Q: What is the target, and where is its site?

A: It is a DUF982 domain-containing protein from Xanthobacteraceae, possibly one domain of it. The site is mostly helical, with some loop residues. Every structure and binding effect here is computed, not measured.

Q: Here is the target: MSERWDMNLSEPVSFHKDGEARTLRTLDDARGLLSAHEPSEGDRELCQAAVTTVTKAASSGQPSDREMATEQMRILLRSLGWI

And the starting design, an 85-residue minibinder: SEEKLEKIFSRAARFFENNSSYVDSLEVVDKPKSAEDLLKYQEERLKKVSEEIKSGELSEDMRDYAIAARYTLIARIREAKEALQ

This is the structural model for those sequences.
């Protein structure tokens, strides 16, 4: 089963990092952020949860899975202080 | 870190291929029609997944997925309660 990384999150997620406004729009955007971020001990579990839910959404394409991925990304970003 | 993260995404994909029964057991089958019923349903799901995490019977990969589901359910329950006020 090929993953659909070009699919949208259930809604765009806007955040602020290093003085710059950024927006996640697709599952690939979320994957890119997760790939670039080096987890600390304090956010390792949330990063792992985000990887899991984003991957499920890419595999299934289901709206409910994309909602879960979007919420998990928002939870991670809040934990990092970027929202 | 790119190699590590590629391995993580590949591992997650293999988990879903190999454990679809468990993943499906946590999914909504029939969507409740009212906000009150949705909230009750989501609270029941949160209780189930929390009990499974505490059981010590989940594999490491299943536990990781269950923890992710728990975080998401908590957020959805908060939103549902705010919508009902």
């Amino acid at each position: 089963m090929s993953e659909r990384w070009d699919m949208n999150l259930s809604e765009p997620v806007s955040f602020h990092k290093d003085g710059e406004a950024r927006t996640l729009r697709t599952l690939d955007d979320a994957r890119g952020l997760l790939s670039a971020h080096e987890p600390s001990e304090g956010d390792r579990e949330l990063c792992q949860a985000a990887v899991t839910t984003v991957t499920k959404a890419a595999s299934s394409g289901q709206p409910s899975d994309r909602e879960m991925a979007t919420e998990q990304m928002r939870i991670l970003l809040r934990s990092l202080g970027w929202i | 870190s790119e190699e590590k993260l590629e391995k993580i995404f590949s591992r997650a994909a293999r988990f879903f291929e190999n454990n679809s029964s468990y993943v499906d057991s946590l999914e909504v089958v029939d969507k409740p029609k009212s906000a009150e019923d949705l909230l009750k349903y989501q609270e029941e799901r949160l209780k189930k997944v929390s009990e499974e995490i505490k059981s010590g019977e989940l594999s490491e990969d299943m536990r990781d997925y269950a923890i992710a589901a728990r975080y998401t359910l908590i957020a959805r329950i908060r939103e549902a309660k705010e919508a009902l006020q």

Trial 1 swaps I8->Y and E79->Y in the binder. Should I worry about binding?

A: Yes, it is predicted to worsen. These swaps put bulky aromatics in helices 1 and 3. Neither the start nor the variant has a reliable placement on the target, so contacts cannot say why.

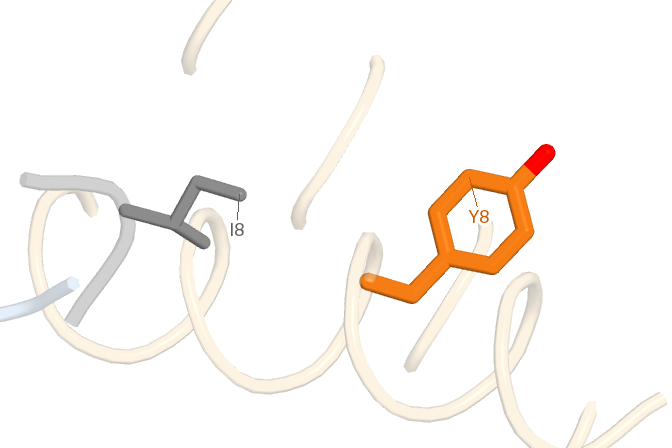
I8->Y, old binder overlaid on the new pose, with the old side chain gray, the new one orange and no target residue (blue elsewhere) near enough to draw. Here and below, any dashes link polar atoms that lie close in one sampled model; a bond that most other predictions lack is treated as absent in the text.

Q: Do A68->I and R76->M compromise recognition of the target?

A: Yes, predicted recognition suffers. Helix 3 becomes greasier and loses a positive charge, and the pose stays uncertain.

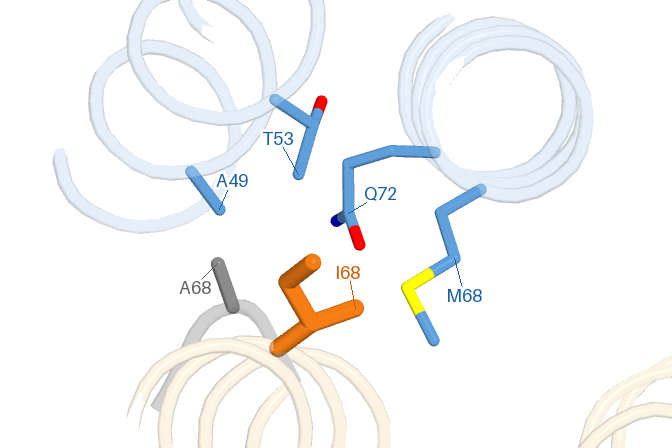
A68->I beside target A49, T53, M68 and Q72.

Q: Would D64->N with E79->N bind any differently?

A: Yes, more weakly in the model. Two helix 3 acids become neutral amides, with no trustworthy contacts to explain the loss.

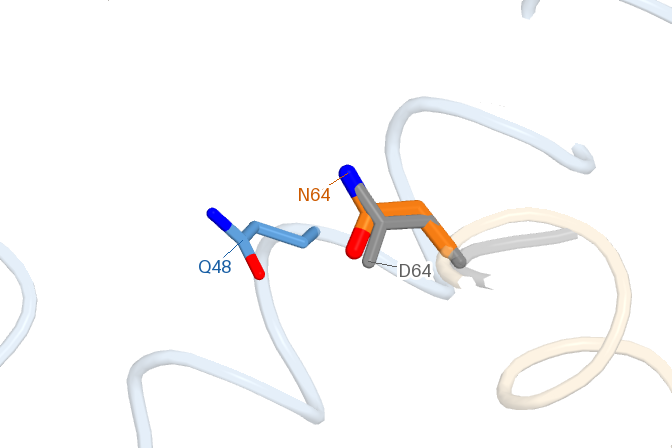
D64->N beside target Q48.

Q: Is the F9->E, E27->D variant predicted to be the better binder?

A: No, worse. Helix 1 trades an aromatic ring for a charge and a loop acid shortens, leaving the placement unresolved.

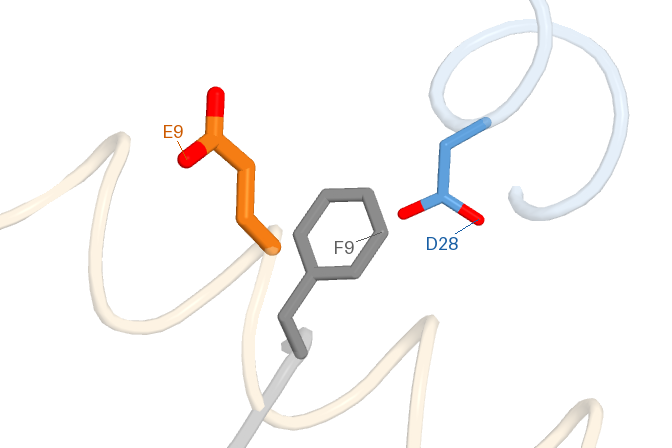
F9->E near target D28, old binder overlaid on the new pose.

Q: What is the net effect of F9->E with F16->D?

A: A predicted loss. Helix 1 gives up two rings for acids, which are costly to bury, though no dependable pose confirms that reason.

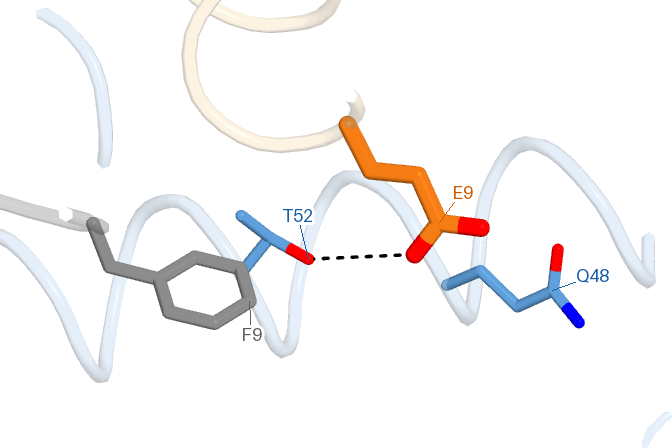
F9->E near target Q48 and T52, old binder overlaid on the new pose.

Q: Should I worry about E27->M with I67->Q?

A: Yes, binding is expected to weaken. A loop position turns nonpolar and a helix 3 position polar, and the interface remains undefined.

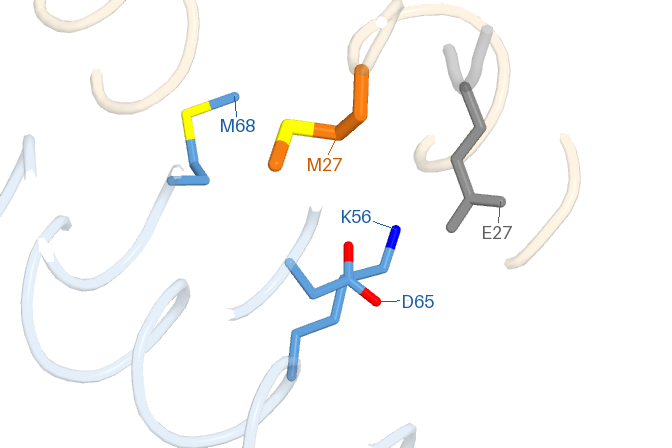
E27->M beside target K56, D65 and M68.

Q: Do F16->E and E79->L compromise recognition?

A: Yes, modelled recognition declines. An acid replaces a ring in helix 1, and leucine replaces an acid in helix 3, again without reliable contacts.

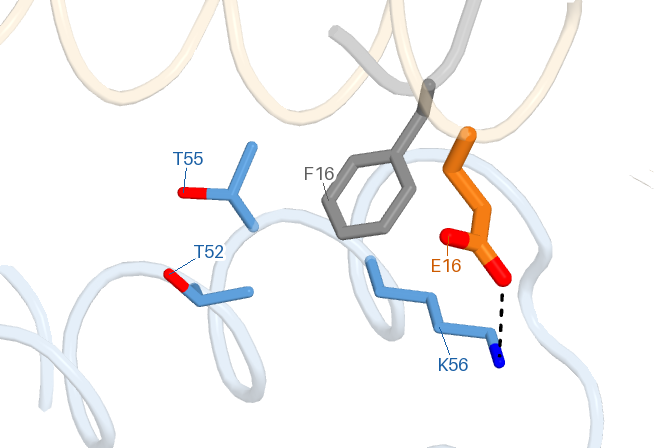
F16->E beside target T52, T55 and K56.

Q: Would V23->Q with I67->M bind any differently?

A: Yes, more weakly, by prediction. A polar loop residue and a more flexible helix 3 side chain leave the pose unsettled. The start remains the working design.

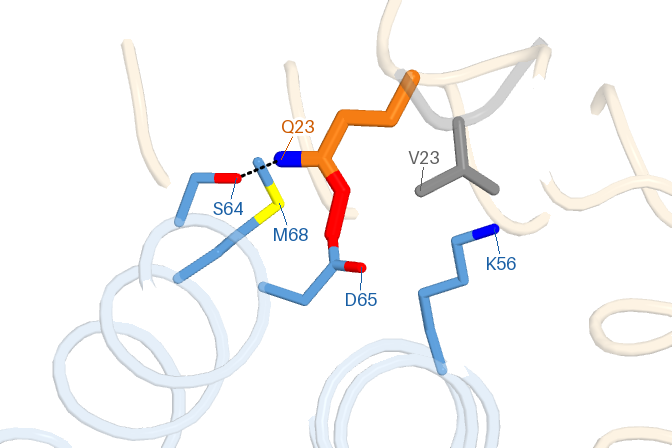
V23->Q near target K56, S64, D65 and M68, old binder overlaid on the new pose.

Q: Is the K4->E, I8->M variant the better binder?

A: Yes, predicted better, and a credible pose emerges. In helix 1, M8 rests against target Q48 and V51, while E4 has no consistent partner. Flexible, unbranched methionine may fit there better than isoleucine, but the charge reversal could also matter. Both swaps enter the working design.

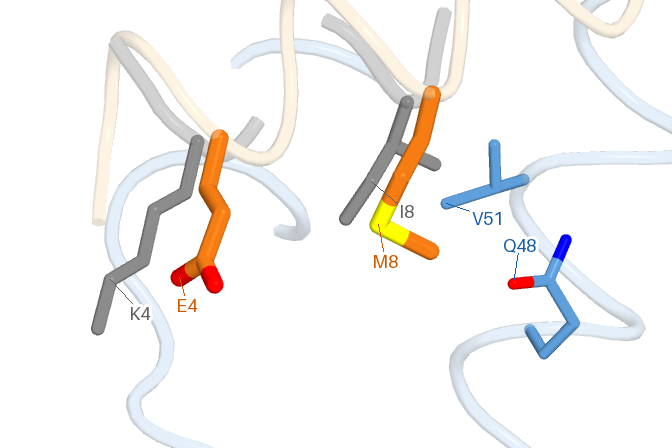
I8->M and K4->E with target Q48 and V51.

Q: What is the net effect of L5->T with F9->H?

A: A large predicted loss. In helix 1, L5 lies against target L34 and S35, and F9 nestles among target W5, R31, L34 and V51. With the swaps, the pose becomes unreliable. This largely hydrophobic patch probably suits smaller, more polar side chains poorly.

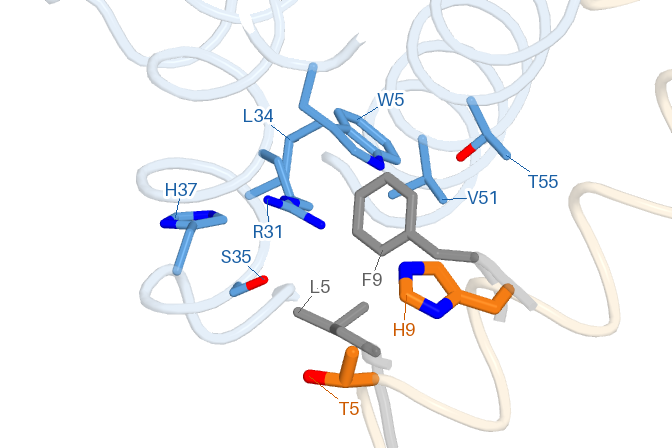
F9->H and L5->T with target W5, R31, L34, S35 and V51.

Q: Should I worry about F9->Q with R76->M?

A: Yes, binding is predicted to worsen. Glutamine removes the ring from that same patch, and methionine cannot keep the salt bridge from R76 in helix 3 to target E71. Either could explain why the placement becomes uncertain.

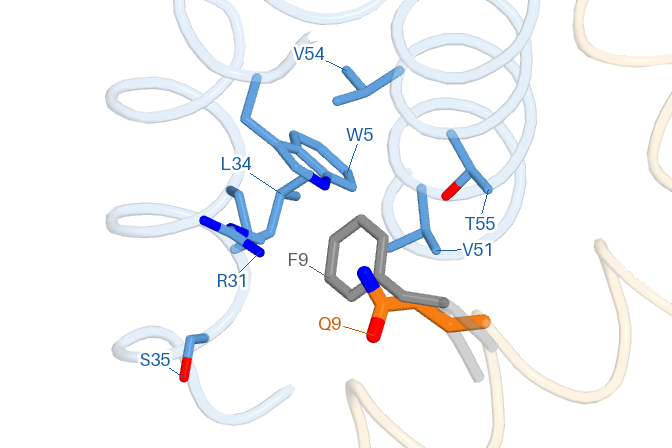
F9->Q with target W5, R31, L34 and V51.

Q: Do D64->N and Y65->L compromise recognition?

A: Yes, severely in the prediction. In helix 3, D64 meets target Q48, and Y65 spans target T52, K56 and M68. The variant has no dependable pose. Leucine may lack the ring's reach, though the lost charge could contribute.

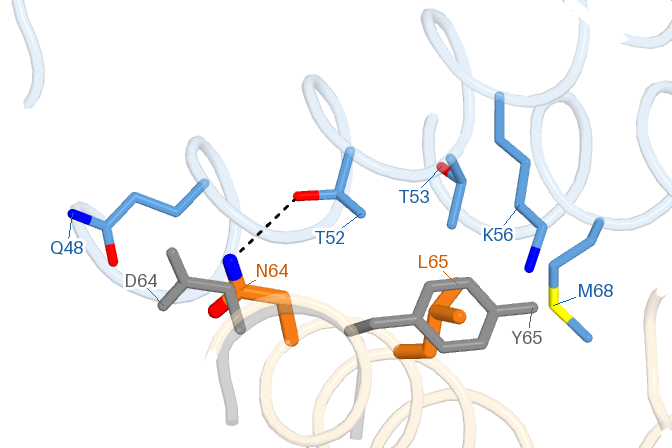
Y65->L and D64->N with target Q48, T52, K56 and M68.

Q: Would S1->A with R76->K bind any differently?

A: Yes, far more weakly in the model. The terminal S1 only grazes target S35 and E38, whereas R76 pairs with target E71, and the variant cannot be placed reliably. Lysine keeps the charge but lacks arginine's broad hydrogen-bonding group, a plausible cause that this pair cannot isolate.

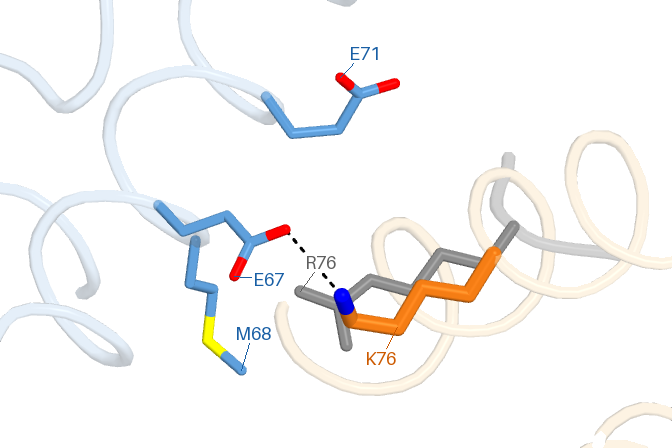
R76->K beside target E67, M68 and E71.

Q: Is the A13->G, F16->L variant the better binder?

A: No, predicted far worse. In helix 1, A13 brushes target E3 and T55, and F16 covers target T52, T55 and K56. Afterward the pose is uncertain. Glycine may loosen the helix, and leucine may cover less surface.

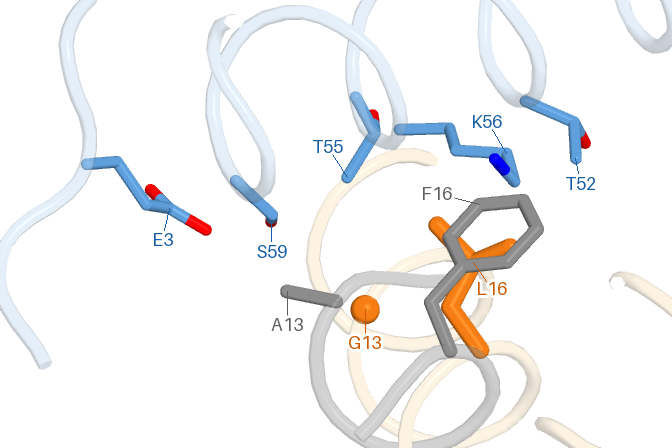
F16->L and A13->G with target E3, T52, T55 and K56.

Q: What is the net effect of E2->S with D24->N?

A: A large predicted gain. At the start of helix 1, E2 skims target S35, while S2 also lightly meets target H37 and E38. Loop position 24 has no steady partner either way. Binder L5 loses target S35, but binder E4 gains contact with target P39 and a salt bridge to target R44. Removing an acid near target E38 may ease repulsion, though neither swap is tested alone. Both join the working design.

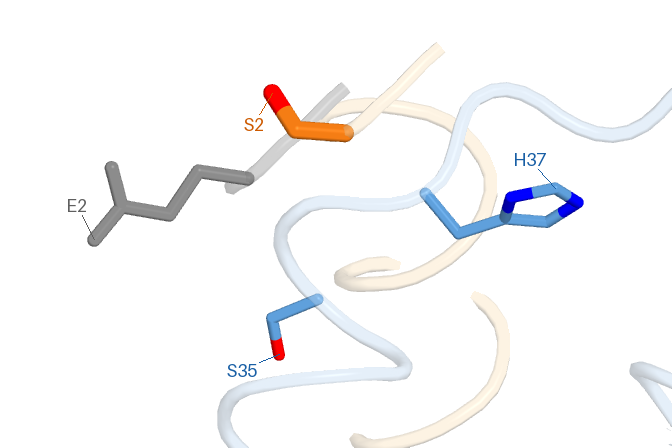
E2->S beside target S35 and H37.

Q: Should I worry about E6->D with Y22->M?

A: No, binding is predicted to improve. In helix 1, E6 has no lasting contact, whereas the shorter D6 hydrogen-bonds to target S35. Loop position 22 stays unengaged, but binder L26 and E27 now meet target M68 and S64, respectively. The new bond, the loop contacts or both may help. Both swaps are kept.

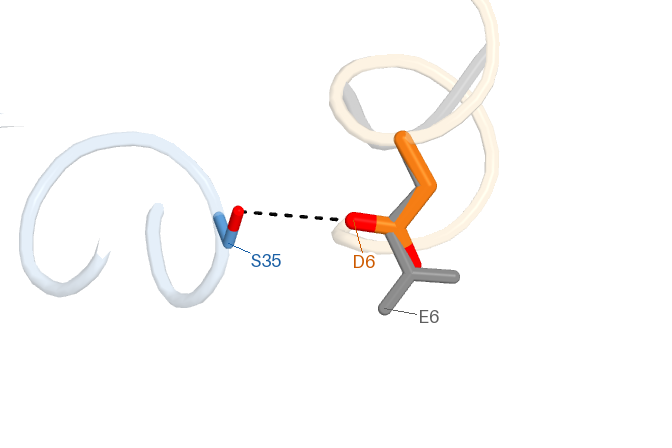
E6->D beside target S35.

Q: Do S25->A and L26->N compromise recognition?

A: No, predicted recognition is about the same. Loop position 25 shifts its faint contact from target S64 to Q62. Binder positions 26 and 65 both lose target M68, while binder V23 gains target S59 and S60, perhaps compensating. The working design is unchanged.

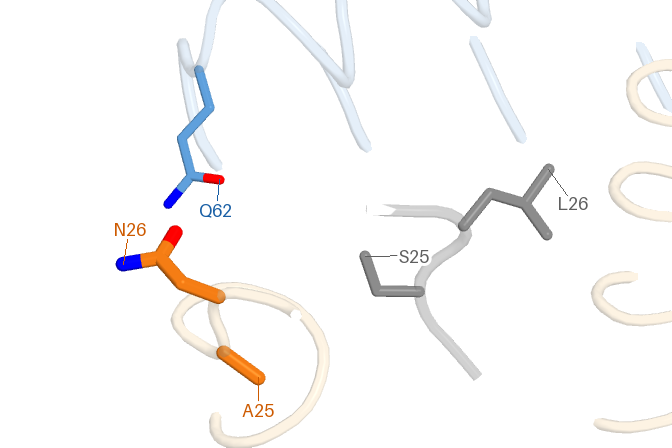
S25->A and L26->N with target Q62, old binder overlaid on the new pose.

Q: Would D37->E with D64->E bind any differently?

A: Yes, far more weakly, as computed. Position 37 in helix 2 has no steady contact either way, and E64 meets target Q48 as D64 does. Elsewhere, binder E4, L26 and E27 lose their packing against target P39, M68 and S64, and E27 nears the like-charged target D65. The longer acids may shift the binder unfavorably. Neither is kept.

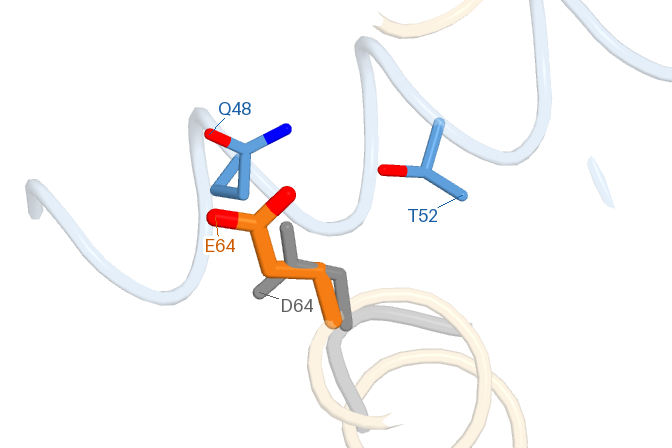
D64->E beside target Q48 and T52.

Q: Which design is best overall?

A: The one carrying E2->S, K4->E, E6->D, I8->M, Y22->M and D24->N. It is predicted to bind far better than the start, with a confidently modelled interface.

Its sequence is: SSEELDKMFSRAARFFENNSSMVNSLEVVDKPKSAEDLLKYQEERLKKVSEEIKSGELSEDMRDYAIAARYTLIARIREAKEALQ

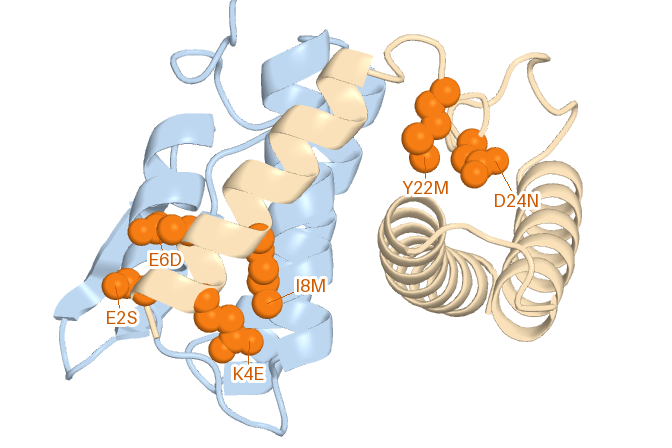
The final complex, target pale blue and binder pale orange, with side chains that differ from the start as orange spheres.

Q: What does this target want from a binder?

A: The predictions favor a hydrophobic face on helix 1: leucine at 5 against target L34 and P39, methionine at 8 against target Q48 and V51, and phenylalanines at 9 and 16 over the patches around target W5 and T55. Polar groups border it, with binder E4 pairing with target R44, D6 bonding to target S35, and a small neutral residue at 2.

On helix 3, they favor keeping the short acid D64 by target Q48, aromatic Y65 across target T52, K56 and M68, and arginine at 76 for target E71. Binder Y71 and T72 hydrogen-bond to target E45 and Q72, though no trial varies them. Loop positions 25 and 26 appear more tolerant.

The predictions disfavor polar replacements at 5 and 9, losing the rings at 16 and 65, and glycine at 13. Even conservative swaps at 64 and 76 appear in much weaker predicted binders. Because all swaps come in pairs, each single-position preference remains an inference.